# Editing an antibody Fv against bleomycin resistance protein

The target was the bleomycin resistance protein from the PVC group.

Target sequence: MPPRLNLVVLRSADLDVAEKFYCALGLQFDRHAHGKGPVHLASENAGQVFEIYPLGEHDAPTASARVGFVVPSVDDSYAALLAAGGKSVSPPKDSPWGRRAVVADPDGHRVELTQ

Starting Fv, numbered sequentially along each chain: VH: QVQLVQSGAEVKKPGSSVKVSCKASGGNFLTIILGWVRQAPGQGLEWVGSVLASVDLKNYARKFQGRVTITADKSSNIAYMELTSLRFEDTAVYYCARLKYSGLDTKTNEVFYYIDVWGQGTTVTVSS VL: QSALTQPPSASGSPGQSVTISCTGTYNDIGEYNYVSWYQQHAGKVPKLMIFEVTKRASGVPDRFSGSKSGNTASLTVSGLQAEDEADYYCSSYGSSEKVFVFGGGTKLTVL

Every structure and binding outcome here was predicted from a modelled interface, and none was measured.

## Round 1: heavy-chain Leu30Arg + Ser54Asn + Val55Pro + Tyr113Phe

Before these edits, heavy-chain Leu30 lay against target Gly26, and heavy-chain Ser54 grazed target Cys23 and Ala24. Heavy-chain Val55 rested on target Lys20, Cys23 and Ala24, and heavy-chain Tyr113 on target Ala79.

Computed binding went down, and the starting design remained the current lead. The variant could not be placed reliably on the target. Proline may have strained CDR-H2, or arginine may have suited its site poorly, but no edit could be blamed individually.

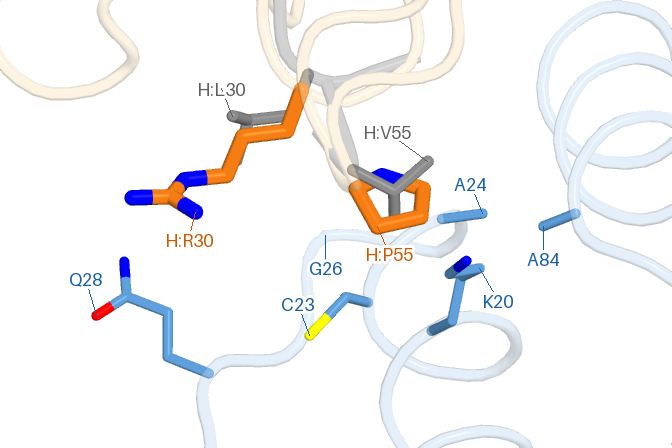
Heavy-chain Val55Pro and Leu30Arg near target Lys20, Cys23, Ala24 and Gly26, with old side chains in gray, new ones in orange and target residues in blue. Here and below, any dashes link polar atoms that lie close in one sampled model; a bond that most other predictions lack is treated as absent in the text.

## Round 2: heavy-chain Asn28Gln

Heavy-chain Asn28 in CDR-H1 only brushed target Pro72, and the edit lengthened its side chain by a methylene group.

Computed binding held about level, so the edit was not kept. Glutamine settled against the ring of target Pro72, but closer contact from a flexible, polar side chain apparently added little.

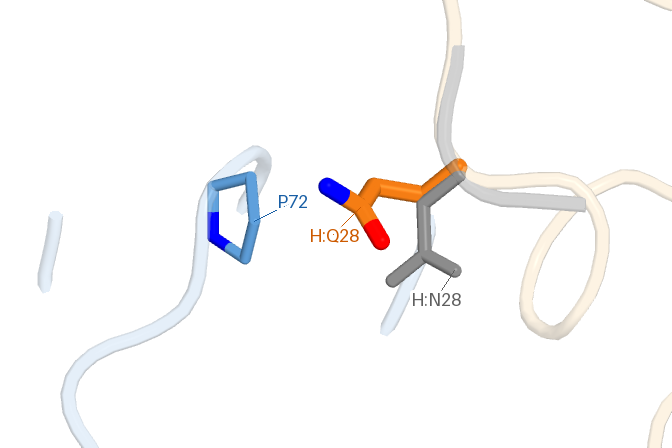
Heavy-chain Asn28Gln beside target Pro72.

## Round 3: light-chain Glu31Tyr

An aromatic ring replaced the acidic side chain of light-chain Glu31, a CDR-L1 residue with no persistent target contact.

The modelled interface was essentially unchanged, and the current lead stood. Tyrosine found no lasting partner either, suggesting that the position lay too far from the target to matter.

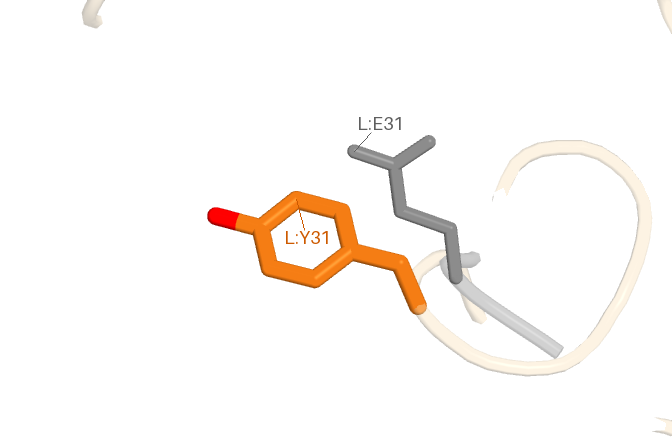
Light-chain Glu31Tyr, with no target residue near enough to be drawn.

## Round 4: heavy-chain Ser54Thr

This edit added a methyl branch to heavy-chain Ser54 in CDR-H2, which lightly touched Cys23 and Ala24 on a target helix.

The modelled interface deteriorated, and serine stayed. No dependable pose emerged to show why. With asparagine also part of the setback in round 1, one reading was that the site had little room for anything larger than serine.

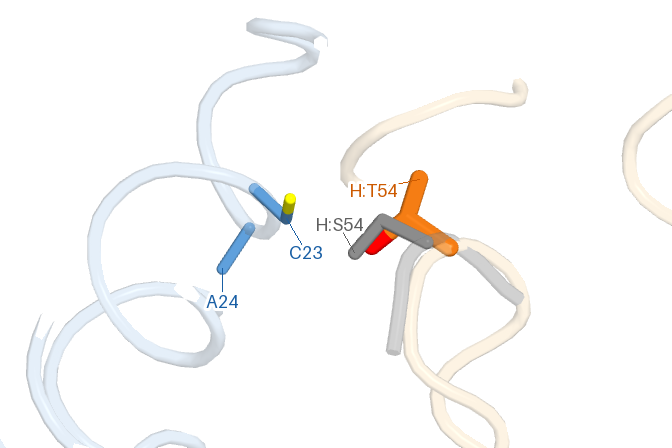
Heavy-chain Ser54Thr next to target Cys23 and Ala24.

## Round 5: heavy-chain Tyr113Arg

Heavy-chain Tyr113 in CDR-H3, which leaned on target Ala79, became a flexible, positively charged arginine.

The edit sent computed binding down and was dropped. The new contacts were too uncertain to read, but a charged group was probably a poorer cover than an aromatic ring for the alanine's methyl group.

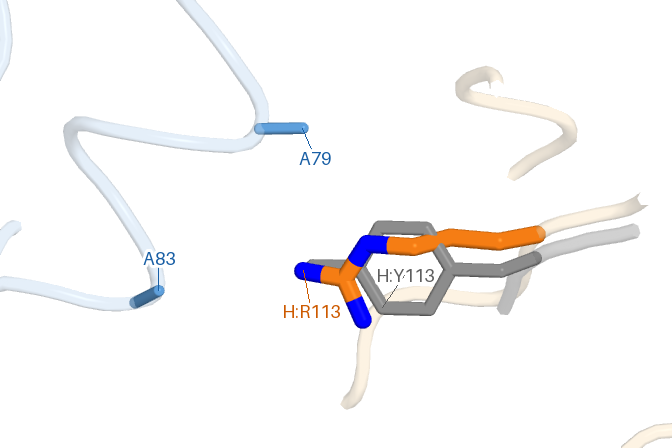
Heavy-chain Tyr113Arg with target Ala79 and Ala83.

## Round 6: heavy-chain Leu52Phe

In CDR-H2, heavy-chain Leu52 sat against target Ala80. Phenylalanine kept the position nonpolar while adding bulk.

Computed binding fell, leaving the current lead in place. The complex had no trustworthy pose, though a rigid ring may have been hard to fit where leucine already reached the target helix.

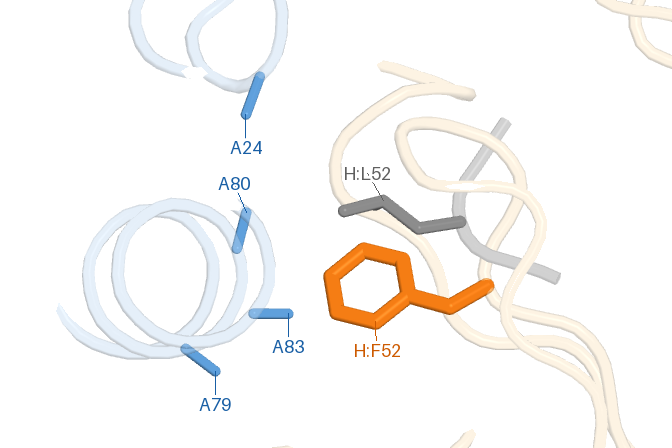
Heavy-chain Leu52Phe among target Ala24, Ala79, Ala80 and Ala83.

## Round 7: heavy-chain Thr31Asp + Ser54Leu + Arg98Tyr + Val111His

Heavy-chain Thr31 skimmed target Ala24, Leu25, Asp76, Ser77 and Ala80, as heavy-chain Ser54 did target Cys23 and Ala24. Heavy-chain Arg98 formed a salt bridge with target Asp76, and heavy-chain Val111 pressed on target Leu82.

Together the edits made the modelled interface deteriorate, and none was retained. The variant's placement was unresolved. Removing the salt bridge while adding a negative charge near target Asp76 was a plausible cause, although the other edits could have contributed.

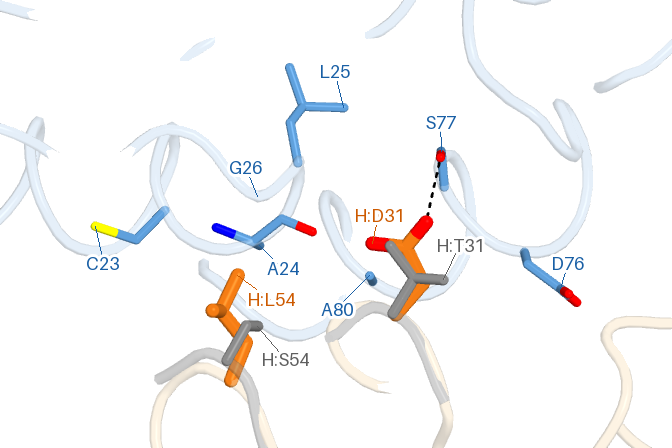
Heavy-chain Thr31Asp and Ser54Leu near target Cys23, Ala24, Leu25, Asp76, Ser77 and Ala80.

## Round 8: heavy-chain Asn109Arg

Arginine replaced heavy-chain Asn109, a CDR-H3 residue that hydrogen-bonded to the backbone of target Gly86 and Ser88.

Computed binding declined, and the edit was discarded. No reliable geometry was available. Backbone hydrogen bonds depend on distance and direction, so the much longer arginine probably could not reproduce them.

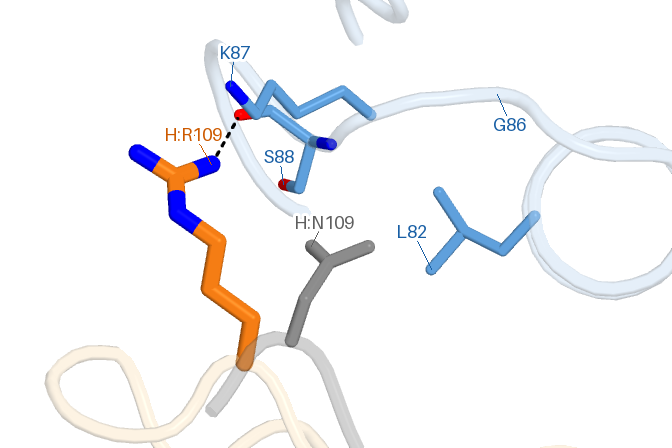
Heavy-chain Asn109Arg alongside target Leu82, Gly86, Lys87 and Ser88.

## Round 9: heavy-chain Tyr113Phe

Tried alone this time, the edit removed the hydroxyl from heavy-chain Tyr113, which lay over target Ala79.

The modelled interface improved, and this variant became the current lead. Phenylalanine met the same alanine, so the contacts did not explain the gain. A wholly nonpolar ring may have been cheaper to bury than tyrosine or arginine. The result also pointed to the accompanying edits as the trouble in round 1.

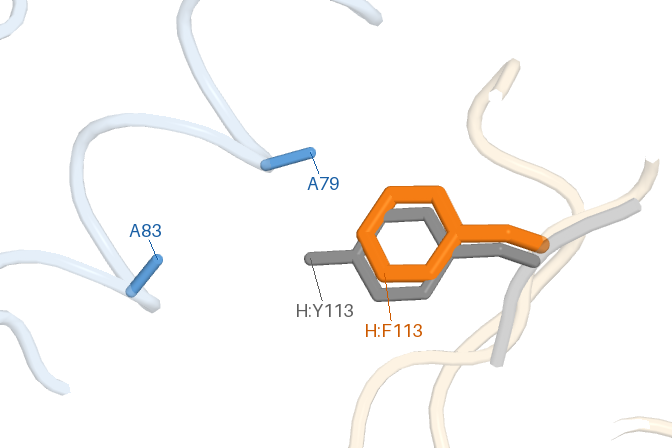
Heavy-chain Tyr113Phe with target Ala79 and Ala83.

## Round 10: heavy-chain Val55Ile

Heavy-chain Val55, in contact with target Lys20, Cys23 and Ala24, was extended by one carbon to isoleucine.

Computed binding went up sharply, and the edit joined the current lead. Isoleucine kept those contacts and also reached target Ala84 on a second helix. It likely filled a nonpolar gap between the helices while preserving valine's branching, which the proline of round 1 lacked.

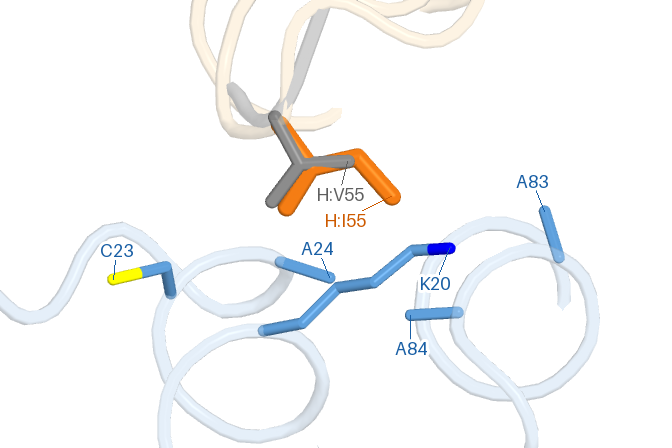
Heavy-chain Val55Ile amid target Lys20, Cys23, Ala24, Ala83 and Ala84.

## Round 11: heavy-chain Asn28Phe + Leu104Val + Asp105Asn + Val111Leu

In the current lead, heavy-chain Asn28 made glancing contact with target Leu25 and Pro72. In CDR-H3, heavy-chain Leu104 grazed target Tyr78, Leu82, Ser88 and Pro91, heavy-chain Asp105 had no stable target partner, and heavy-chain Val111 rested on target Leu82.

With this set the modelled interface improved, and all four edits were carried forward. Heavy-chain Phe28 lay against target Gly26 and Pro72, heavy-chain Val104 nestled against target Tyr78 and Pro91, and heavy-chain Leu111 spanned target Ala79 and Leu82. Heavy-chain Asn105 remained unengaged.

Elsewhere, heavy-chain Thr31 gained packing against target Ala80, and heavy-chain Asn109 against target Leu82 and Lys87. A closer nonpolar fit probably helped, but the credit could not be divided among the edits.

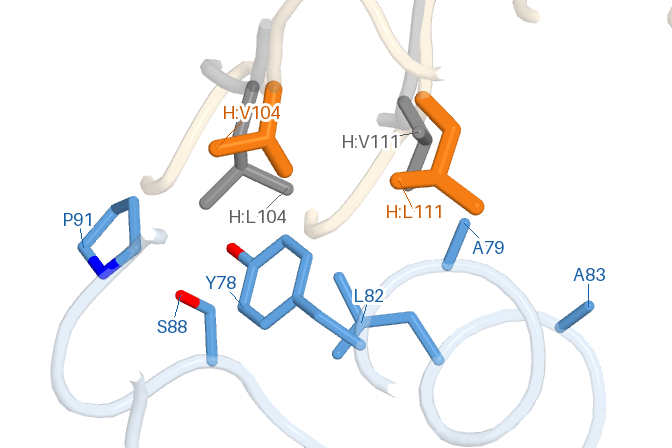
Heavy-chain Leu104Val and Val111Leu near target Tyr78, Ala79, Leu82 and Pro91.

## Round 12: heavy-chain Leu30Pro

Heavy-chain Leu30, which met target Gly26, became proline, a residue that restricts the backbone.

Computed binding scarcely moved, and leucine was retained. Proline kept the glycine contact, while heavy-chain Ser54 gained a hydrogen bond to the backbone of target Ala24. That bond may merely have offset the cost of displacing water.

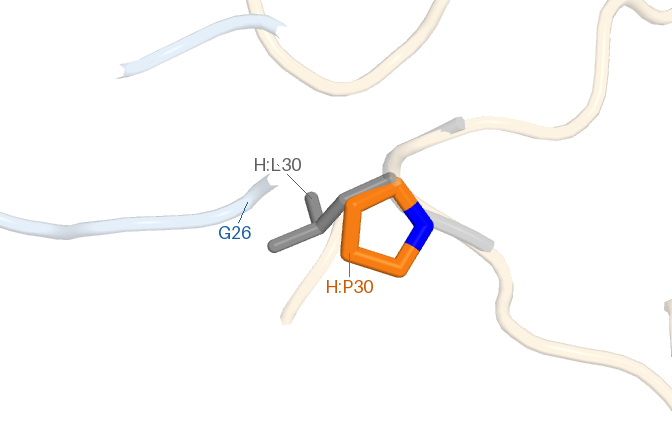
Heavy-chain Leu30Pro beside target Gly26.

## Round 13: heavy-chain Leu52Asn

Heavy-chain Leu52, still seated on target Ala80, was exchanged for polar asparagine.

The modelled interface deteriorated severely, and the edit was rejected. Asparagine only brushed target Ala83. Heavy-chain Phe28 shifted from target Pro72 to Leu25, and heavy-chain Ile55 picked up target Ala83, but heavy-chain Leu30 and Thr31 lost their hold on target Gly26 and Leu25, respectively. Read with round 6, this suggested that leucine's shape and hydrophobicity both mattered, perhaps also for seating CDR-H1.

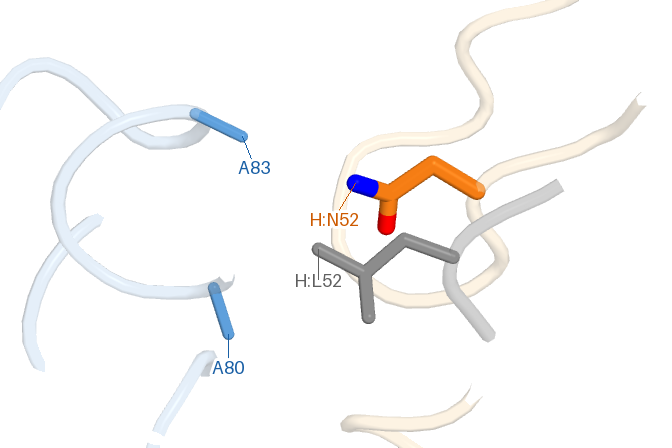
Heavy-chain Leu52Asn with target Ala80 and Ala83.

## Round 14: heavy-chain Thr106Glu

Heavy-chain Thr106 in CDR-H3 lay against target Pro91, and glutamate brought extra length and a negative charge.

There was no appreciable change in computed binding, so the current lead stood. Glutamate kept the proline contact, possibly through its methylene groups while its charge faced solvent.

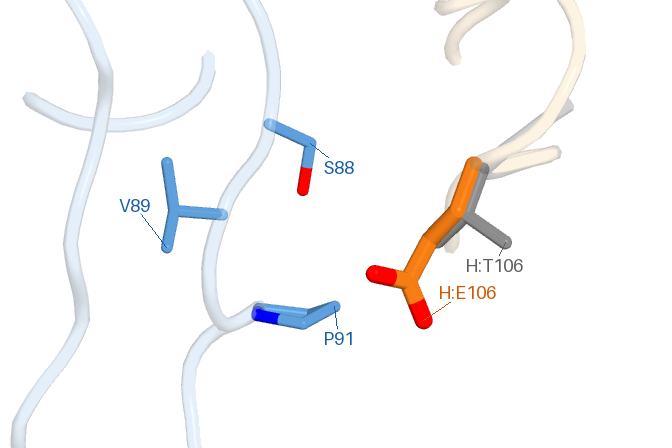
Heavy-chain Thr106Glu near target Ser88, Val89 and Pro91.

## The resulting design

The best design carried heavy-chain Asn28Phe + Val55Ile + Leu104Val + Asp105Asn + Val111Leu + Tyr113Phe, with the light chain unchanged. Its computed binding was far above that of the start, and its interface was modelled with confidence.

Final sequence: VH: QVQLVQSGAEVKKPGSSVKVSCKASGGFFLTIILGWVRQAPGQGLEWVGSVLASIDLKNYARKFQGRVTITADKSSNIAYMELTSLRFEDTAVYYCARLKYSGVNTKTNELFFYIDVWGQGTTVTVSS VL: QSALTQPPSASGSPGQSVTISCTGTYNDIGEYNYVSWYQQHAGKVPKLMIFEVTKRASGVPDRFSGSKSGNTASLTVSGLQAEDEADYYCSSYGSSEKVFVFGGGTKLTVL

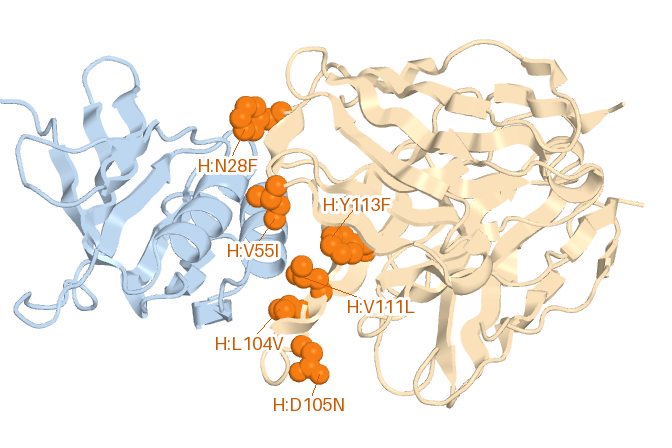
The whole final complex, with the target in pale blue, the binder in pale orange and side chains that differ from the start as orange spheres.

## What the predictions favored

The predictions favored closely fitting nonpolar side chains against the target's alanine-rich helices. The clearest cases were heavy-chain Ile55 bridging target Ala24 and Ala84, heavy-chain Leu52 on target Ala80, and heavy-chain Phe113 on target Ala79. Heavy-chain Phe28, Val104 and Leu111 extended the packing but were supported only as part of a group. Heavy-chain Leu57 and Tyr101 also lined the interface and were never edited.

The favored designs kept their polar anchors: positively charged heavy-chain Arg98 and Lys100 paired with target Asp76, and heavy-chain Asn109 bonded to the backbone of target Gly86 and Ser88. Heavy-chain positions 30 and 106 tolerated proline and glutamate, respectively, without benefit.

On the heavy chain, the predictions argued most strongly against polar asparagine at position 52. They also disfavored phenylalanine there, arginine at 109 or 113, and even a modest enlargement of Ser54.